The target was endoribonuclease L-PSP from Pseudomonadota.

Target sequence: MRGQVGTDFEGNLVGLGDPQAQTEQAMKNVKQLLEEAGSDLSHIVKTTTYIIDPRYREPVYQEVGKWLKGVFPISTGLVISGLAQPQWLMEIDVIAVIPDGYVK

Starting nanobody, numbered sequentially along the chain: QVQLQESGGGLVQPGGSLRLSCAASGRTFRHYLMSWFRQAPGKEREFVATAVWNGDRTFYADSVQGRFTVSRDNAKNTVYLQMNSLKPEDTAVYYCAILDLDTDDEEGEYWGQGTQVTVSS

Modelled complex:
């Protein structure tokens, strides 16, 4: 599974300039992709969250935490200089267990 | 060449216990997940339990929570699944798997051959 950014499945950015809104869309994407793989959010074992500005930490991590309440994955956060598109403010990568092994 | 060897399966009465072992050989892993999966006849394979490389986190399927315990012996490169209060629905082939977290590609997933567990009523 590729890292998820704030674009919907048609490729449209959700929340221009809004790290919380982009994170919400990224988490919707994660949920959908895991369900399509026969799994769900409760089977996430590791997350890596990338933000392009340390000021985005609070809105991004708060939003991820809302979706992963009770899950307790291994968590790593990084501040990076940018993502593949300048309007993308965050990305989340997950590792989860699925019936056929893992998504990574 | 990585090899995973499961052992400890067998026939057991409902309410009984078994301990499965999975021994890894062929290389040293630093950051990895070691997991158990199972597949019953006519069903899809399902997740059972995972241990993180340092033992700080474990994850269990809801169906086995409180009955199964995963543990590790790092000196022997072995992970165990202690299965207590076994039920007929636990009957399956149990597979051990390792996911190497230090690789940055799809390679790094290794599987054992499986060991049969039968819980006979």
């Amino acid at each position: 599974m590729r890292g998820q950014v704030g674009t919907d499945f048609e490729g449209n950015l959700v929340g221009l300039g809004d790290p919380q809104a982009q994170t919400e869309q990224a988490m919707k994407n994660v949920k959908q992709l895991l369900e399509e793989a026969g799994s769900d959010l409760s089977h996430i074992v590791k997350t890596t969250t990338y933000i392009i500005d340390p000021r985005y930490r609070e809105p991004v991590y708060q939003e991820v935490g809302k979706w992963l309440k009770g899950v307790f994955p291994i968590s790593t956060g990084l501040v990076i200089s940018g993502l593949a598109q300048p309007q993308w403010l965050m990305e989340i990568d997950v590792i989860a267990v699925i019936p056929d092994g893992y998504v990574k | 060449q990585v090899q995973l060897q499961e052992s400890g399966g067998g026939l057991v009465q409902p309410g009984g216990s078994l301990r499965l072992s999975c021994a890894a050989s062929g290389r040293t892993f630093r950051h990895y997940l070691m997991s158990w999966f199972r597949q019953a006849p006519g069903k899809e394979r399902e997740f059972v339990a995972t241990a993180v490389w340092n033992g700080d986190r474990t994850f269990y399927a809801d169906s086995v929570q409180g009955r199964f315990t995963v543990s590790r012996d790092n000196a022997k490169n072995t992970v165990y699944l202690q299965m207590n209060s076994l039920k007929p629905e636990d009957t399956a082939v149990y597979y051990c798997a390792i996911l190497d977290l230090d690789t940055d590609d799809e390679e790094g997933e290794y599987w054992g051959q499986g060991t049969q567990v039968t819980v006979s009523s």

Every structure and effect described here came from computational prediction, not from measurement.

## Mutant 1: G55D, L99F, T103I

When G55D, L99F and T103I were made in the starting nanobody, the first template, predicted binding fell sharply. The binder's Leu99 in CDR3 had rested against target Tyr102 and Lys104, while Gly55 and Thr103 had no steady partners. The mutant could not be placed reliably on the target, so crowding by the larger Phe99 was only one possible cause.

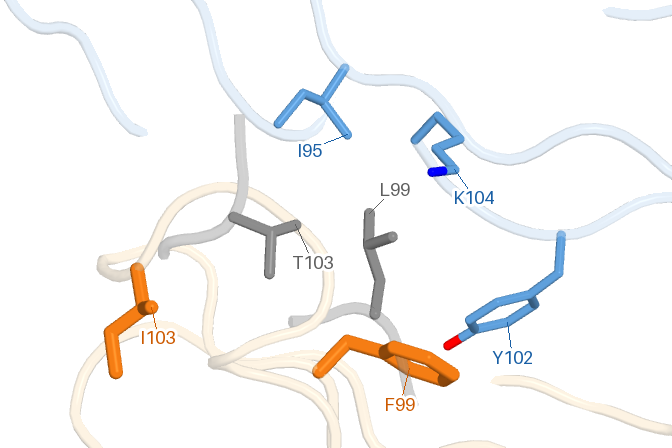
L99F and T103I near target Ile95, Tyr102 and Lys104, with old side chains gray, new ones orange and target residues blue. Throughout, dashed lines are the polar contacts of just the one model drawn; the discussion ignores those that don't recur across predictions.

## Mutant 2: S35T, F59L, T103Y

With S35T, F59L and T103Y applied, modelled binding went up, and this became the template. In CDR1, Ser35 had only grazed target Tyr102, whereas Thr35, with its extra methyl group, packed and hydrogen-bonded there. In CDR2, Leu59 met target His43 instead of Val45, while Tyr103 found no partner. The binder's Phe37 and Arg57 also gained packing on target Val97 and Phe72, respectively. Thr35 was a plausible contributor, though it was not tested alone.

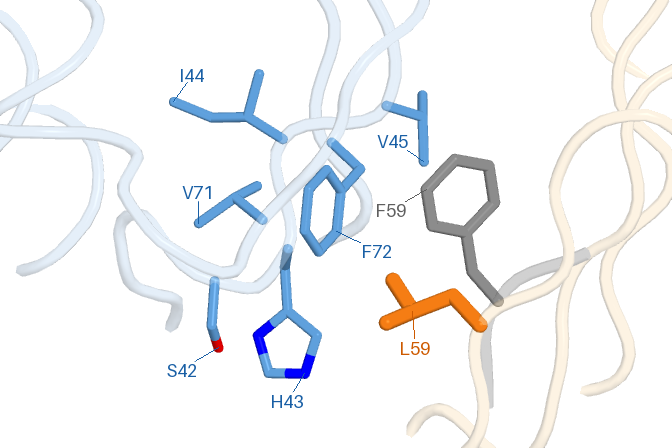
F59L beside target His43, Val45 and Phe72.

## Mutant 3: T35S, V52F, L59F

T35S, V52F and L59F in the binding loops strongly disfavored predicted binding. Ser35 kept the hydrogen bond to target Tyr102 but lost the packing. Phe52 in CDR2 lay on target Val45 rather than Ile74, and Phe59 gave up target His43 for glancing contacts. The framework gained contacts with target Pro99 and the Asp100 backbone but lost packing on His43, Val97 and Asp100, suggesting a poorer overall fit.

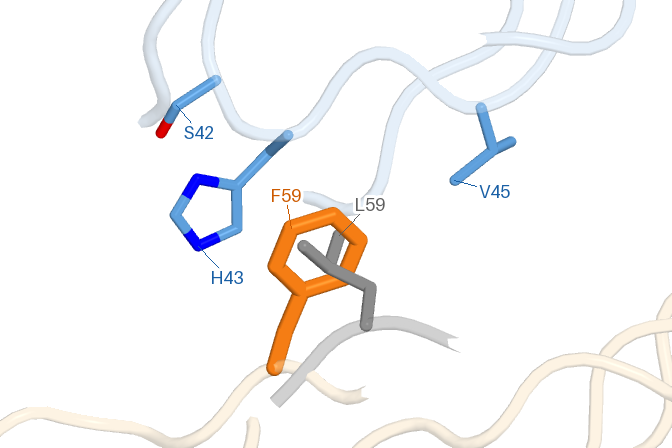
L59F beside target Ser42, His43 and Val45.

## Mutant 4: M34R, L59F, Y103T

Making M34R, L59F and Y103T lowered expected binding. Phe59 reached target His43 and Val97, Arg34 lost methionine's faint touch on target Tyr102, and Thr103 brushed target Lys46. The nanobody shifted, and its Thr35 lost both the hydrogen bond and the packing with target Tyr102, which may have outweighed new contacts elsewhere.

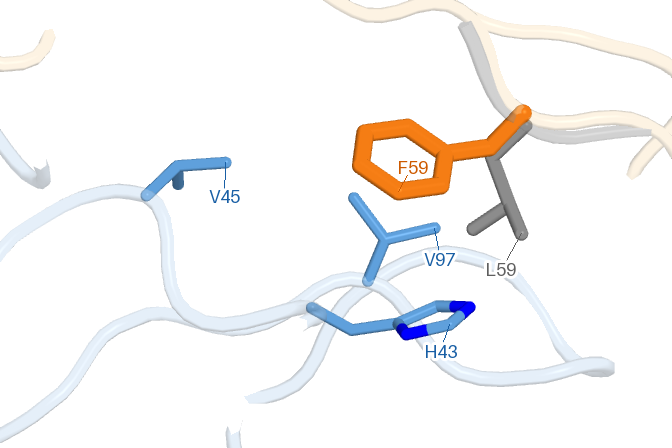
L59F near target His43, Val45 and Val97, with the old binder laid onto the new pose.

## Mutant 5: R57F, I98L, E106Y

Once R57F, I98L and E106Y were applied, computed binding dropped steeply, and no dependable complex emerged. Arg57 in CDR2 had hydrogen-bonded to the backbone of target Val71 and Phe72, which a phenylalanine side chain cannot do. That seemed the likeliest loss, since the binder's Ile98 and Glu106 had only skimmed target Tyr102 and Lys104.

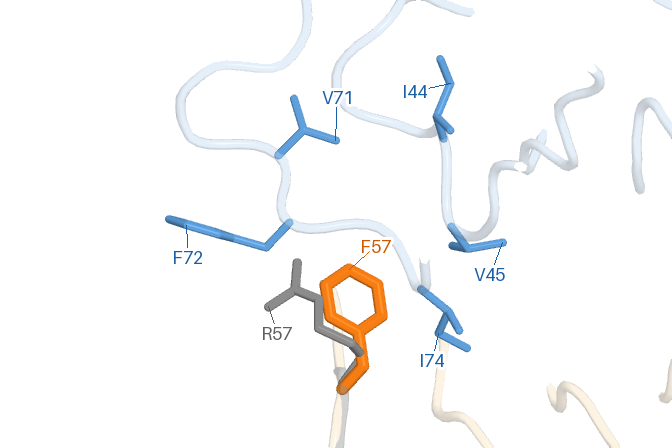
R57F near target Val71 and Phe72, with the mutant laid onto the template's pose.

## Mutant 6: T35S, D56G, L59F, E106D

Together, T35S, D56G, L59F and E106D weighed heavily against predicted binding. Ser35 again kept its hydrogen bond to target Tyr102 without packing, and the binder's Trp111 left target Asp100. Yet Phe59 held target His43, Asp106 gained a salt bridge to target Lys104, and position 56 stayed out of contact. The contacts did not readily explain so large a decline.

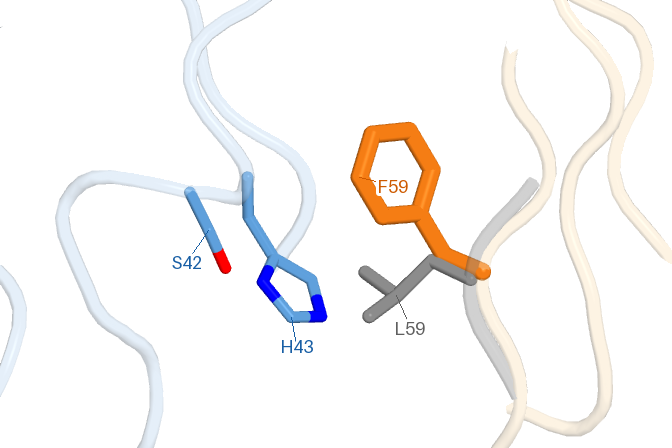
L59F near target Ser42 and His43, with the old binder laid onto the new pose.

## Mutant 7: M34R, V52F, L59F, Y103T

When M34R, V52F, L59F and Y103T were made, predicted binding rose, giving a new template. Val52 had packed on target Ile74 alone, while Phe52 spanned both Val45 and Ile74. Phe59 covered target His43 and Val45, and Arg34 and Thr103 made no steady contact. In the framework, Phe37 gained target Tyr102, and Arg45 bonded to the backbone of target Asp100.

This mutant differed from mutant 4 only by V52F, which isolated that substitution's benefit. The larger ring probably filled the space between two hydrophobic side chains. Context mattered, however: Phe52 had not rescued mutant 3, which carried Ser35 among other differences.

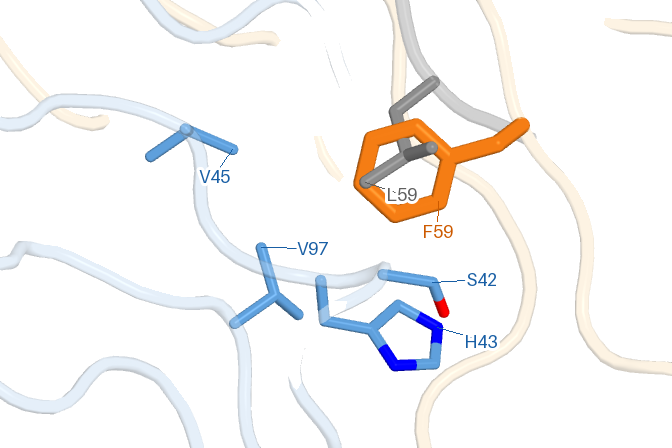
L59F among target Ser42, His43, Val45 and Val97.

## Mutant 8: R34M, T35S, F52I

Applying R34M, T35S and F52I sent modelled binding far down. Ile52 lost target Val45 and scarcely reached Ile74. Ser35 retained both kinds of contact with target Tyr102 this time, and Met34 had no steady partner. The contacts therefore pointed to position 52, where being hydrophobic was apparently not enough without the ring's reach.

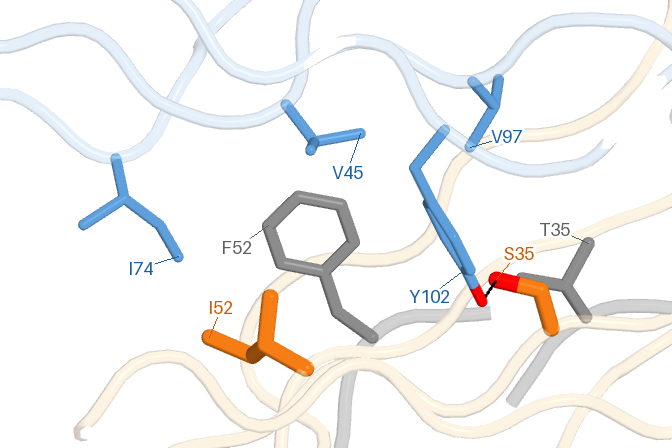
T35S and F52I near target Val45, Ile74 and Tyr102.

## Mutant 9: L33W, F52H, L101Y

L33W, F52H and L101Y, one in each binding loop, strongly disfavored computed binding and left the complex uncertain. All three original side chains had lain on the patch formed by target Val45 and Ile74. Tryptophan and tyrosine added bulk and histidine added polarity, any of which could have spoiled a close hydrophobic fit.

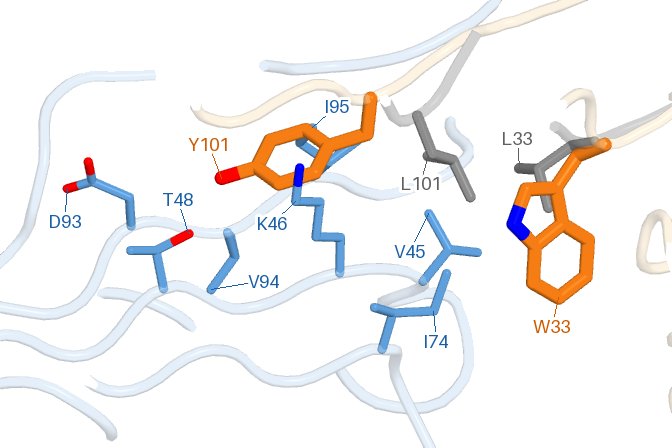
L101Y and L33W near target Val45, Lys46 and Ile74, with the mutant laid onto the template's pose.

## Mutant 10: R30G, T35S, F52V

Making R30G, T35S and F52V greatly reduced expected binding. The smaller Ser35 and Val52 only grazed target Tyr102 and Val45, respectively, while position 30 had no steady contact either way. The binder's Phe37 also lost target Val97 and Pro99. Trimming two packing side chains at once probably loosened the interface, despite new contacts from the binder's His31 and Phe47.

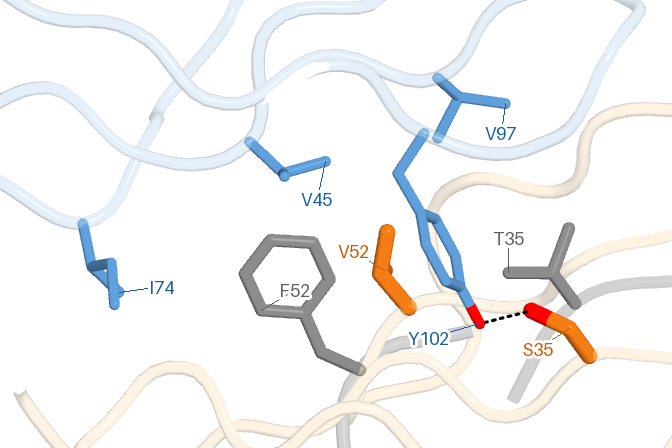
F52V and T35S near target Val45, Ile74 and Tyr102.

## Mutant 11: R57M, A97V, E109M

With R57M, A97V and E109M applied, predicted binding fell a long way, and no trustworthy placement was found. Arg57 had hydrogen-bonded to the backbone of target Ser42, Ile44 and Val71, and Glu109 in CDR3 had formed a salt bridge with target Lys104. Methionine could replace neither interaction. Val97 may also have crowded target Tyr102, where alanine had already fitted.

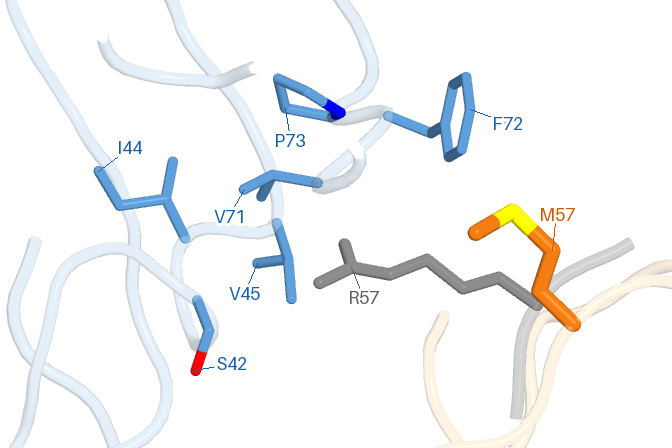
R57M near target Ser42, Ile44 and Val71, with the mutant laid onto the template's pose.

## Mutant 12: R57I, I98L, L101Y

R57I, I98L and L101Y in CDR2 and CDR3 were highly unfavorable for modelled binding, with no reliable complex to inspect. Isoleucine could not supply Arg57's hydrogen bonds, and tyrosine may have been too large where Leu101 had packed on target Ile74 and made a backbone hydrogen bond with Lys46. The binder's Ile98 had been marginal to the interface, but the effects could not be separated.

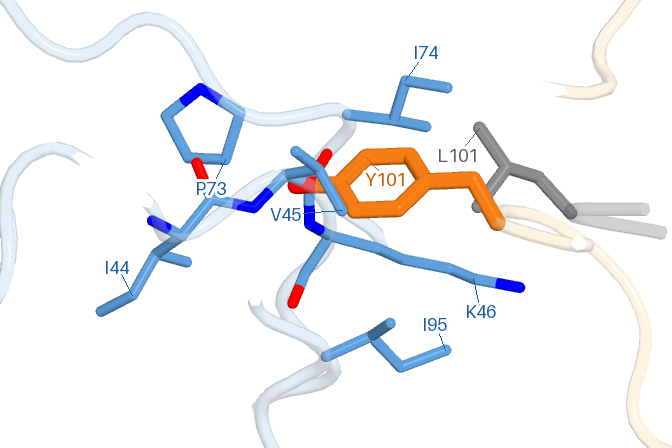
L101Y near target Lys46, Ile74 and Ile95, with the mutant laid onto the template's pose.

## Mutant 13: L33I, D104E, E106S

When L33I, D104E and E106S were made, computed binding went up, and all three passed into the template. Ile33 in CDR1 kept leucine's contact with target Val45 and added Tyr102, perhaps because branching nearer the backbone suited that space. The binder's Glu104 stayed out of contact, Ser106 still only brushed target Lys104, and Leu101 gained packing on target Lys46. The extra packing offered an explanation, although no substitution was isolated.

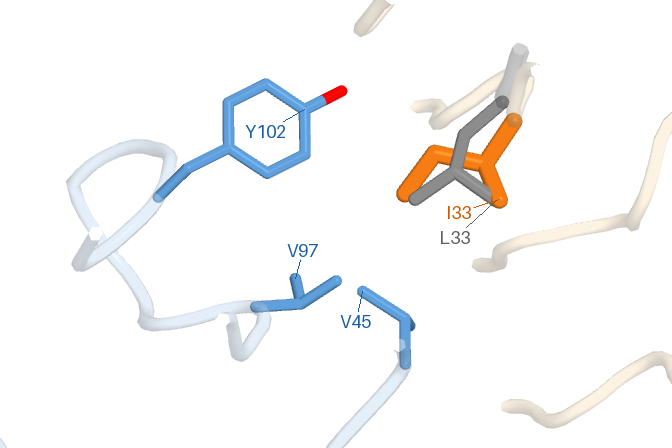
L33I beside target Val45, Val97 and Tyr102.

## Mutant 14: F52Y, L101K, E104Q

Applying F52Y, L101K and E104Q cut predicted binding severely and left the binder's placement unresolved. Phe52 and Leu101 had both packed on target Ile74. Bringing a hydroxyl and a charge to that nonpolar surface was probably costly, and Lys101 may also have been repelled by target Lys46. The binder's Glu104 had no steady contact to lose.

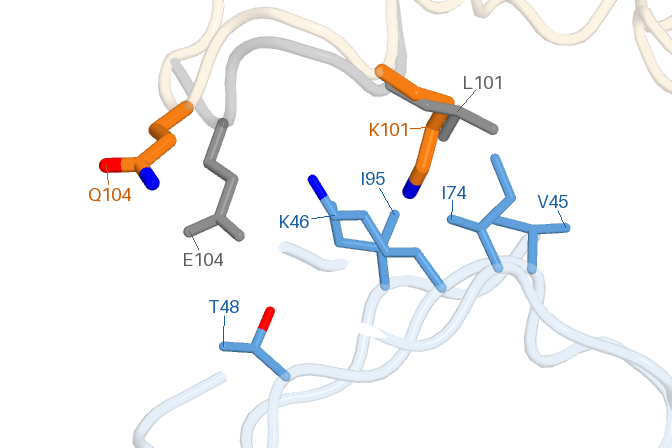
L101K and E104Q with target Lys46, Ile74 and Ile95, the mutant laid onto the template's pose.

## Mutant 15: T35D, F52L, L99V

T35D, F52L and L99V within the binding region strongly disfavored expected binding. No convincing complex was obtained, so the old contacts were the only guide. Asp35 would have put a charge against the ring of target Tyr102, Val99 shortened another of that ring's partners, and Leu52 offered less surface to target Val45 and Ile74.

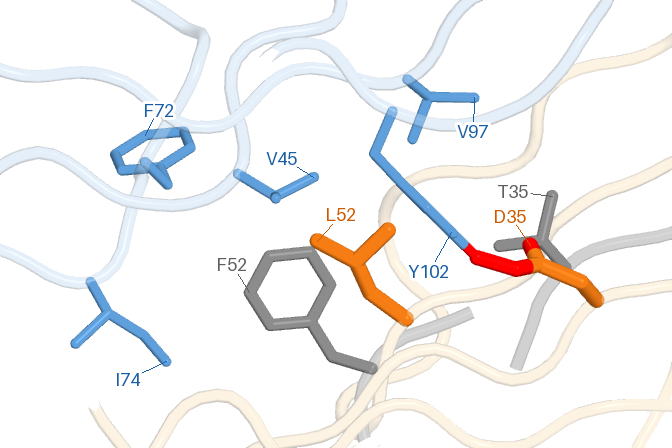
F52L and T35D near target Val45, Ile74 and Tyr102.

## Mutant 16: F52R, L99F, D102E, E104L

Making F52R, L99F, D102E and E104L brought predicted binding down sharply, again without a credible complex. Arg52 replaced the ring covering target Val45 and Ile74 with a charged chain, and Phe99 may have crowded target Tyr102, as suspected in mutant 1. The binder's Asp102 and Glu104 had lacked steady contacts, making their replacement a less likely cause.

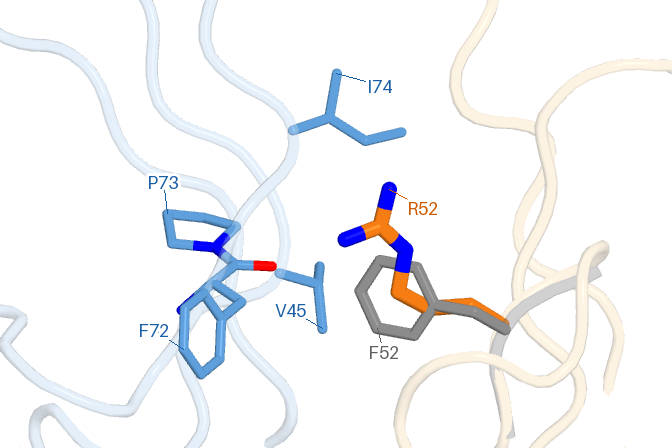
F52R near target Val45, Phe72 and Ile74, with the mutant laid onto the template's pose.

## What the predictions favored

Mutant 13 was the best design, with a confidently modelled interface and far better predicted binding than the start. It carried L33I, M34R, S35T, V52F, D104E and E106S.

Final sequence: QVQLQESGGGLVQPGGSLRLSCAASGRTFRHYIRTWFRQAPGKEREFVATAFWNGDRTFYADSVQGRFTVSRDNAKNTVYLQMNSLKPEDTAVYYCAILDLDTEDSEGEYWGQGTQVTVSS

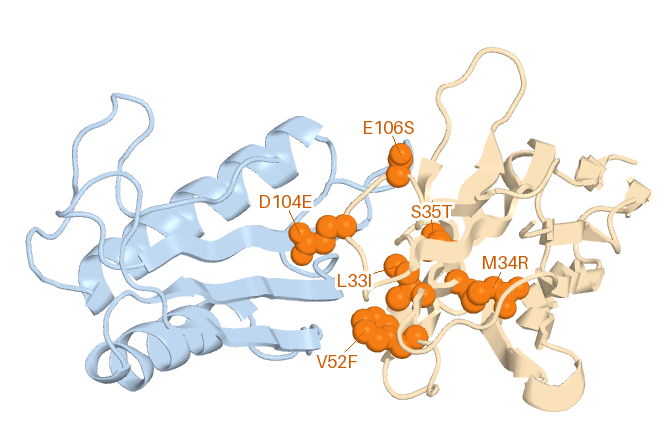
The final complex, with the target pale blue, the binder pale orange and side chains that differ from the start as orange spheres.

The predictions favored close packing in two areas. Target Tyr102 was surrounded by the binder's Ile33, Thr35, Phe37, Ala97, Leu99 and Glu109, with threonine supplying both a hydrogen bond and nonpolar surface. Target His43, Val45 and Ile74 were covered by the binder's aromatic Phe47, Phe52, Trp53 and Phe59, together with Leu101. Phenylalanine at 52 had the most direct support, in a binder that also carried Thr35. The favored polar partners were Arg57, donating hydrogen bonds to the target backbone, and an acidic Glu109 facing target Lys104.

Because substitutions came in groups, the warnings were inferences. The predictions argued against serine or aspartate at binder position 35, smaller or more polar replacements for Phe52, nonpolar replacements for Arg57, bulky rings at 33, 99 or 101, and charges on the hydrophobic patch formed by target Val45 and Ile74.